# Fitting a minibinder to a hydrophobic patch with a charged rim

A hydrophobic patch ringed by charges poses a double problem: a binder has to cover the nonpolar surface while leaving each nearby charge with either water or a suitable partner. The target here, a response regulator receiver domain-containing protein from Mucilaginibacter, presented such a site to a 66-residue minibinder. All structures and effects on binding below were a computer model's best guesses, and none was measured.

Target sequence: MHETIVIQETDADVMRALTVALELENFIICPIENCKSDYIDLIDQARPHLVMLDYRLSGDNCIDMCRAIKSRFPYLPVIAMSCNSNIHEHFDKAGFDAYIRKPFDLDLLYLIVHKYINKSEKE

Starting binder: MEELIKYLEELINSMGDESVKDAFKEVKKELEEYGSDLSPEEQKAIKKEFLRLLLEHRFSKQEESQ

Computed backbone of the complex, before any changes:
Amino acid sequence: MHETIVIQETDADVMRALTVALELENFIICPIENCKSDYIDLIDQARPHLVMLDYRLSGDNCIDMCRAIKSRFPYLPVIAMSCNSNIHEHFDKAGFDAYIRKPFDLDLLYLIVHKYINKSEKE
Amino acid sequence: MEELIKYLEELINSMGDESVKDAFKEVKKELEEYGSDLSPEEQKAIKKEFLRLLLEHRFSKQEESQ
């Protein structure tokens, strides 16, 4: 069984590189193109094991997306990806389970992904 | 070796950022000069290192409107 990861990233080149990098570890990647899509329906259909969202301080969509996802899928891990040096101070209040700062090492990416995907569902 | 280089070329050609093509020319030259067969594990490690450099490059170009 190959775990599915939903990734939201607006930079097409970053999305492509992340997809290839995670596929090297045998994950299935389901991209979210933008915040205007029916991402709740996509997540409901794909039944992913992890969601990764691009966090931007100038945009509210990532926090709104995280809250919406957690409201509907409370046990689904949601990880923030951010260039912001202060993300460690804000991610918990925004509802994210973890964060990873850009630029990030692929080994750190794989470590965080495996950590949160391997968590058992409650019950 | 040629299969690894083709893999990396296809990845680079799928990118919209043309500046990465110049960086790839240096990587391609280094791989061709290496000259030895690589194990599957070594090829995977090189693919990961190349992806790391691509992401680092793209992250440096992402703009913050903060």

The binder's third helix lay along the site, supported by its first helix and the loop after it. Each mutant was compared with the parent sequence, meaning the best design up to that point. Target residues are labelled as such, and all others belong to the binder.

## The third helix and its surroundings

The mutant combining p.Arg58Gln, p.Ser65Ala and p.Gln66Met placed about level with the parent sequence in predicted binding. Arg58 had formed salt bridges with target Asp11 and Asp13, whereas Gln58 merely rested against the latter. Met66 added target Cys83 to an existing contact with target Leu57, and position 65 made no lasting contact. Losses and gains may have cancelled, and the parent was kept.

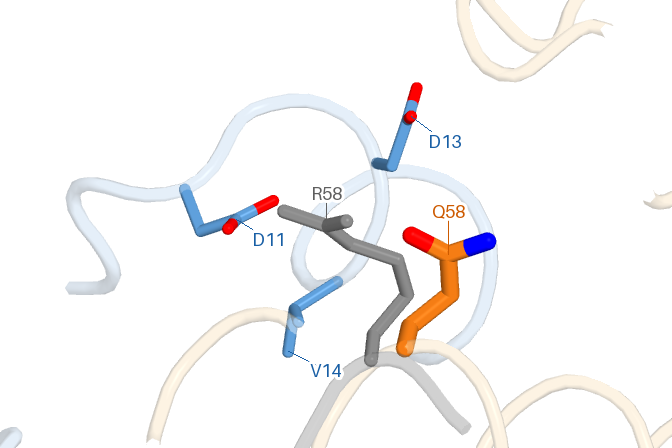
The p.Arg58Gln site, with the old side chain in gray, the new one in orange, and target Asp11, Asp13 and Val14 in blue. These views use one predicted model apiece and draw its polar contacts as dashes; the text follows the consensus of the predictions, so the two can differ.

With p.Ser14His and p.Arg52Lys, the binder was predicted to associate less readily than the parent sequence. Ser14 had hydrogen-bonded to target Arg16, and Arg52 had leaned against target Leu106. The mutant could not be placed reliably on the target, so its contacts offered no explanation.

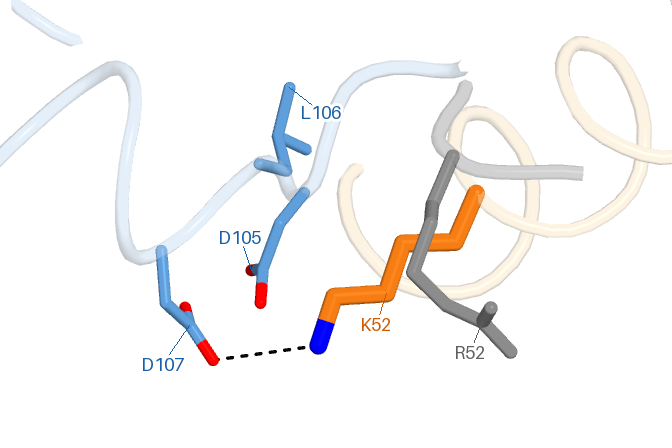
The p.Arg52Lys site beside target Asp105, Leu106 and Asp107.

Introducing p.Glu63Ile raised predicted binding. Glu63 had lacked a steady partner, while Ile63 settled against target Cys83, although Leu55 lost touch with target Val14. A branched hydrocarbon is easier to remove from water than a carboxylate, which probably let the helix extend its nonpolar footprint. This mutant became the parent sequence.

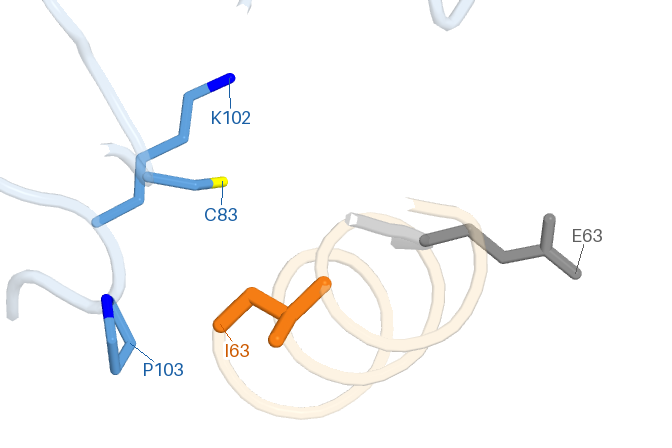
The p.Glu63Ile site near target Cys83, Lys102 and Pro103, with the old binder overlaid on the new pose.

## The loop and the charged rim

When p.Met15Tyr was applied, modelled binding weakened sharply. Met15 had fitted against target Asp13 and Arg16, but Tyr15 only grazed the aspartate, and Asp17 lost its backbone hydrogen bond to that same residue. The rigid ring seemingly fitted this loop less well than an aliphatic chain.

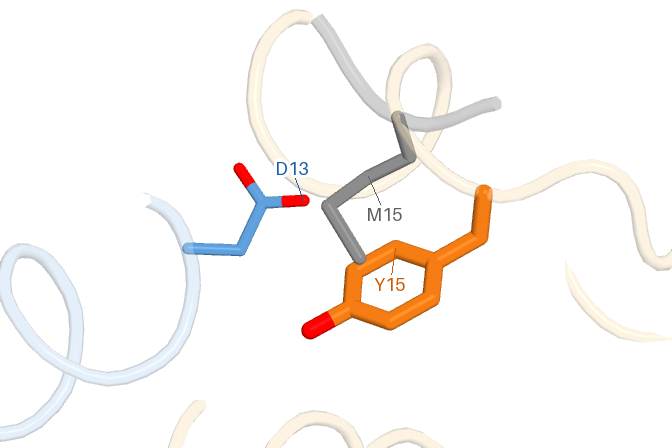
The p.Met15Tyr site near target Asp13, with the old binder overlaid on the new pose.

For p.Leu11Arg with p.Ser14Asp, predicted affinity went down. Arg11 lay against target Arg16, which Leu11 had only brushed, but Asp14 gave up the serine's hydrogen bond to it. The backbone bonds from Gly16 and Asp17 to target Asp13 also disappeared. Both new side chains approached like charges, Asp14 skimming target Asp13, so repulsion may have disturbed the loop.

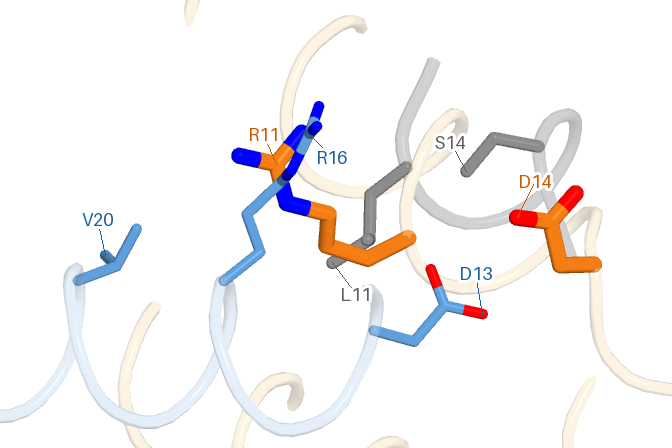
The p.Leu11Arg and p.Ser14Asp sites near target Asp13, Arg16 and Val20, with the old binder overlaid on the new pose.

Binding after p.Glu10Asp, p.Lys48Arg and p.Glu56Gln was tentatively predicted to improve. Lys48 had paired with target Glu25, whereas Arg48 paired with target Asp107 and still lay against target Tyr110. Gln56 just reached target Asp105, and position 10 had no steady partner. Arginine's broad charged group may have suited this edge, although no mutation was tested alone. All three were carried forward.

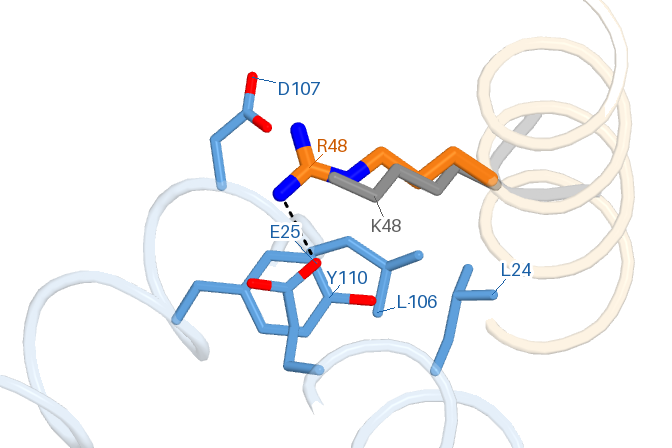
The p.Lys48Arg site among target Leu24, Glu25, Leu106, Asp107 and Tyr110.

## The centre of the patch

The pair p.Leu54Gln and p.Arg58His placed far below the parent sequence in predicted binding. Gln54 still met target Ala17, but set a polar amide where leucine had offered hydrocarbon. His58 touched target Asp13 without arginine's salt bridges, and Ser14 lost its hold on target Arg16. The earlier Gln58 mutant had tolerated losing those bridges, so their loss was probably not the whole explanation.

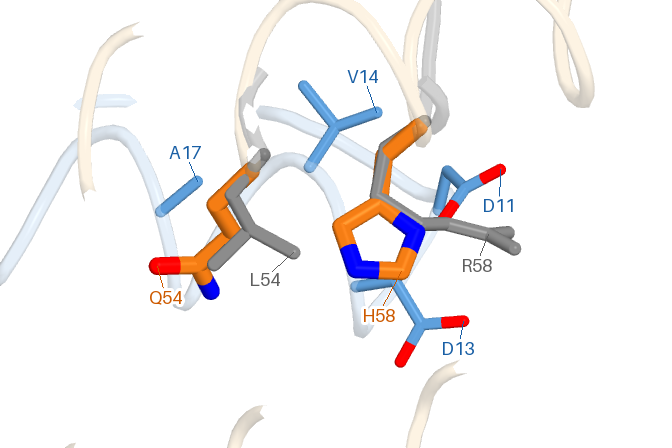
The p.Leu54Gln and p.Arg58His sites beside target Asp11, Asp13, Val14 and Ala17.

The mutant bearing p.Tyr7Leu, p.Leu51Asp and p.Leu55Val was expected to associate far less readily, and it yielded no trustworthy bound structure. In the parent sequence, Tyr7 and Leu51 had covered target Val20, Leu51 also met target Ala21, and Leu55 reached target Ala17, Leu18 and Leu106. Burying a carboxylate there would be costly, and the smaller side chains may also have left gaps.

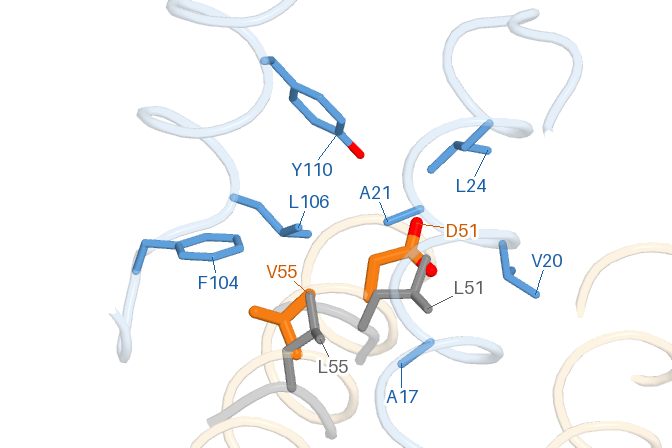
The p.Leu51Asp and p.Leu55Val sites, overlaid on the parent's pose, near target Ala17, Val20, Ala21 and Leu106.

## Around target Asp13 and Arg16

Introducing p.Met15Leu left predicted binding essentially intact. Leucine touched target Asp13 and Arg16 as methionine had, suggesting that a similarly sized aliphatic chain could fit where tyrosine had not. The parent sequence was retained.

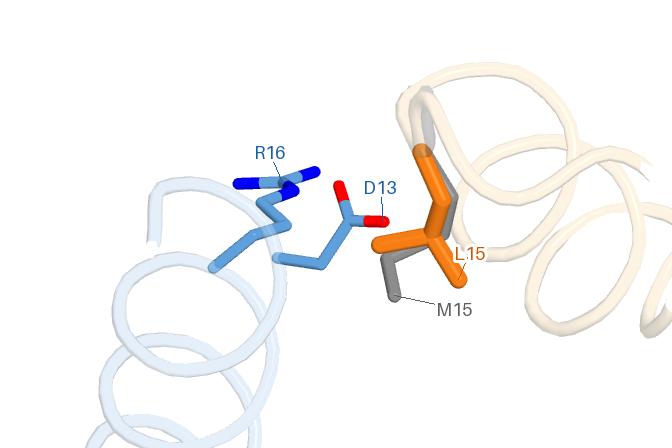
The p.Met15Leu site beside target Asp13 and Arg16.

When p.Ser14Gln was applied, computed binding weakened. Glutamine kept both the hydrogen bond and the close contact with target Arg16, so the contacts did not explain the decline. One possibility was that a longer, more flexible side chain cost more to hold in place.

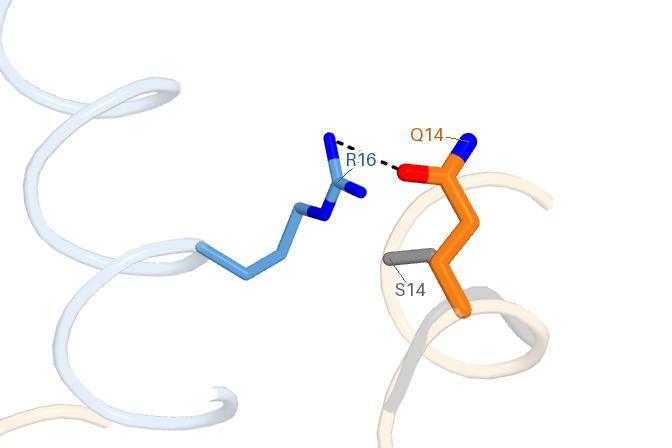
The p.Ser14Gln site beside target Arg16.

For p.Leu11Ala, p.Arg58Lys and p.Phe59His together, predicted affinity fell steeply, and no dependable arrangement of the complex emerged. Leu11 had touched target Val20, Arg58 had bridged target Asp11 and Asp13, and Phe59 had nestled among target Val14, Lys102, Pro103 and Phe104. Less nonpolar surface and a reshaped positive group could each have contributed.

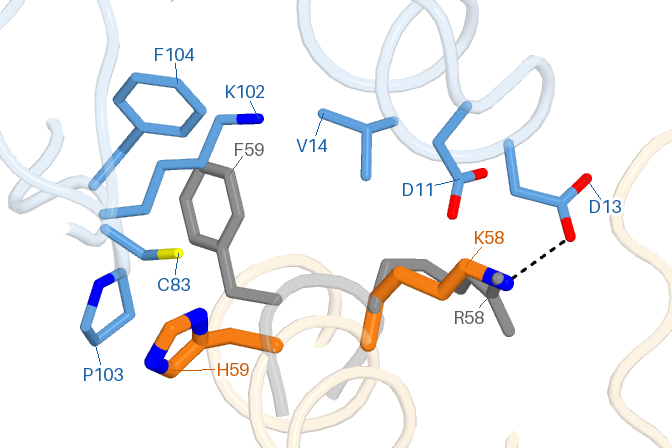
The p.Arg58Lys and p.Phe59His sites near target Asp11, Asp13, Val14, Lys102, Pro103 and Phe104.

Binding after p.Tyr7Phe and p.Met15Leu improved, at least in prediction. Phe7 kept the contact with target Val20, and Leu15 kept those with target Asp13 and Arg16. Because p.Met15Leu alone had been neutral in the same parent, the gain pointed to p.Tyr7Phe, alone or in combination. A ring without a hydroxyl may have better suited the nonpolar valine. Both mutations entered the parent sequence.

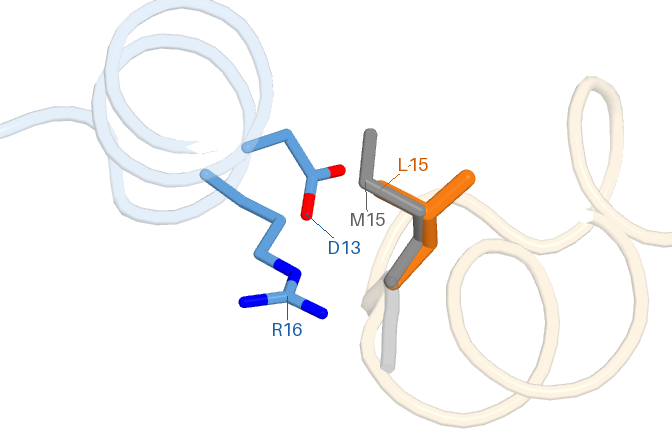
The p.Met15Leu site in the double mutant, with target Asp13 and Arg16.

Combining p.Ser14Gln with p.Arg58Lys placed the mutant far below the parent sequence in modelled binding. Gln14 still bonded to target Arg16, and Lys58 formed salt bridges with target Asp11 and Asp13, so the contacts revealed no cause. The drop exceeded that of p.Ser14Gln alone in an earlier parent, hinting that lysine replaced arginine poorly despite sharing its charge.

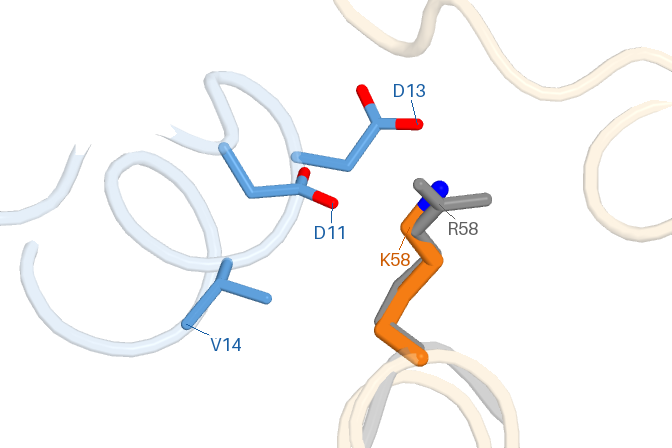
The p.Arg58Lys site beside target Asp11, Asp13 and Val14.

## The flanks of the interface

With p.Lys47Met and p.Phe59Met, the binder was predicted to associate much less readily. Met47 still met target Leu24, and Met59 kept the phenylalanine's neighbours, target Val14, Lys102, Pro103 and Phe104. Arg52 even gained salt bridges to target Asp105 and Asp107, leaving the result unexplained by contacts. A flexible chain may have filled the space less snugly than a flat ring, but losing Lys47 could also have mattered.

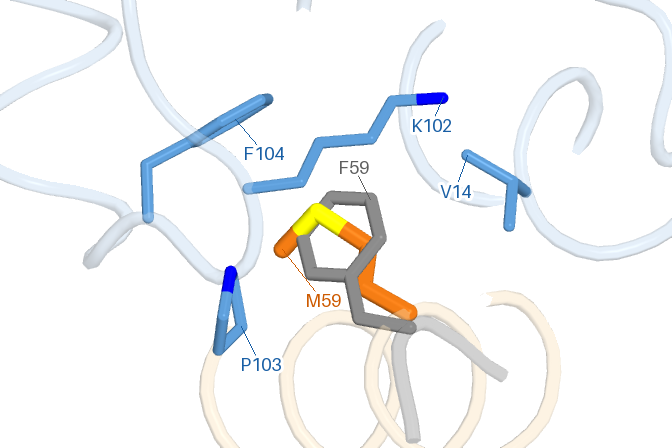
The p.Phe59Met site among target Val14, Lys102, Pro103 and Phe104.

Introducing p.Leu11Tyr and p.Gln66Glu greatly lowered predicted binding. Glu66 kept the contact with target Cys83 and added target Arg56. Leu11 had only skimmed target Arg16, while Tyr11 pressed against target Asp13. Leu15 lost its contact with that aspartate, and target Arg16 exchanged Ser14 for Asp10 as its partner. The bulky ring may have rearranged this corner, though its effect was not isolated.

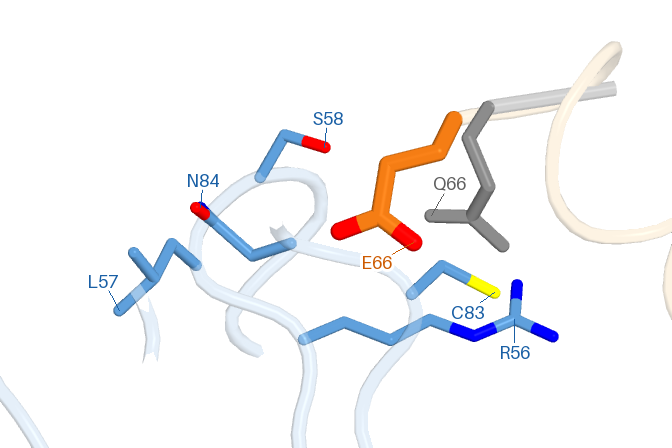
The p.Gln66Glu site near target Arg56, Leu57, Ser58, Cys83 and Asn84.

When p.Gly16Lys and p.Tyr34Ala were applied, modelled binding strengthened. Lys16 preserved glycine's backbone hydrogen bond to target Asp13 and also packed against that residue. A positive charge near this acidic spot may have helped, although no salt bridge appeared. Position 34, in the second helix, made no steady target contact either way, but an indirect effect remained possible. Both mutations were carried forward.

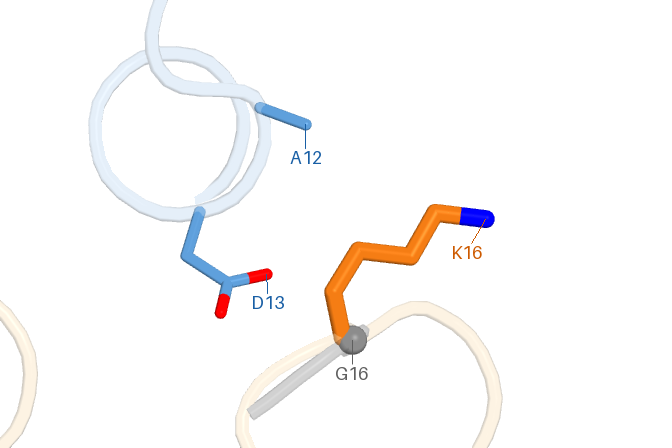
The p.Gly16Lys site beside target Ala12 and Asp13.

For p.Glu9Gln with p.Asp10Met, expected affinity went down. Asp10 had lightly touched target Arg16, whereas Met10 and both residues at position 9 lacked a steady partner. Direct contacts explained little, but removing two negative charges may have reduced longer-range attraction to that arginine. The parent sequence stood.

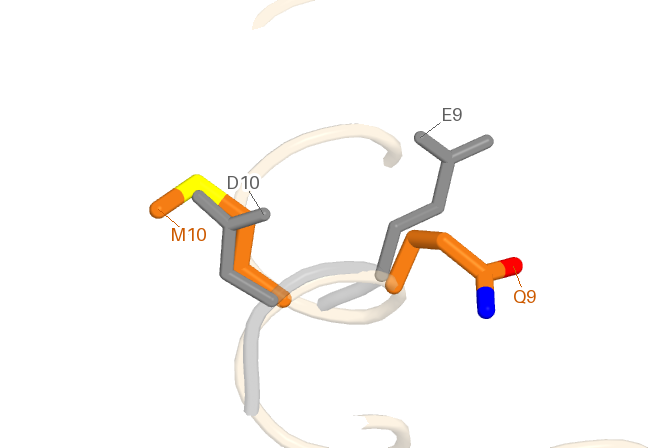
The p.Glu9Gln and p.Asp10Met sites, with no target residue close enough to be drawn.

## The interface as a whole

The best design carried p.Tyr7Phe, p.Glu10Asp, p.Met15Leu, p.Gly16Lys, p.Tyr34Ala, p.Lys48Arg, p.Glu56Gln and p.Glu63Ile. It was predicted to bind far better than the starting binder, with a confidently modelled interface.

Final binder: MEELIKFLEDLINSLKDESVKDAFKEVKKELEEAGSDLSPEEQKAIKREFLRLLLQHRFSKQIESQ

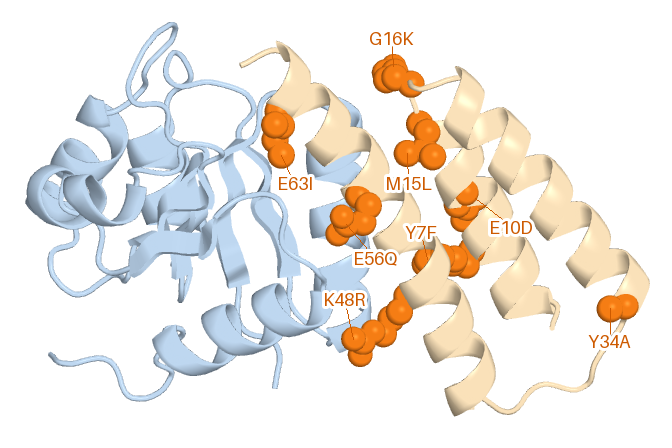
The final complex, with the target in pale blue, the binder in pale orange and the side chains that differ from the start as orange spheres.

The predictions favored a nonpolar face on the third helix: leucines at 51, 54 and 55 over the patch around target Ala17, phenylalanine at 59 against target Pro103 and Phe104, and isoleucine at 63 beside target Cys83. Phe7 extended that cover to target Val20. Around the rim, the favored design paired Lys44, Arg48 and Arg58 with target Glu25, Asp107 and Asp11, respectively, while Gln62 hydrogen-bonded to target Glu9 and Lys102. Near target Asp13 and Arg16, the predictions preferred a small serine at 14, leucine or methionine at 15, and a loop whose backbone at 16 and 17 could bond to the aspartate.

The clearest things to avoid, each predicted from a single mutation, were tyrosine at 15 and the longer glutamine at 14. Combined mutants argued more loosely against polar residues among the central leucines, replacing Leu11 or Phe59, lysine or histidine at 58, and stripping the acidic pair at 9 and 10. Several mutants kept their target partners and still lost predicted affinity, which suggested that this site was sensitive to a side chain's shape as well as its charge and polarity.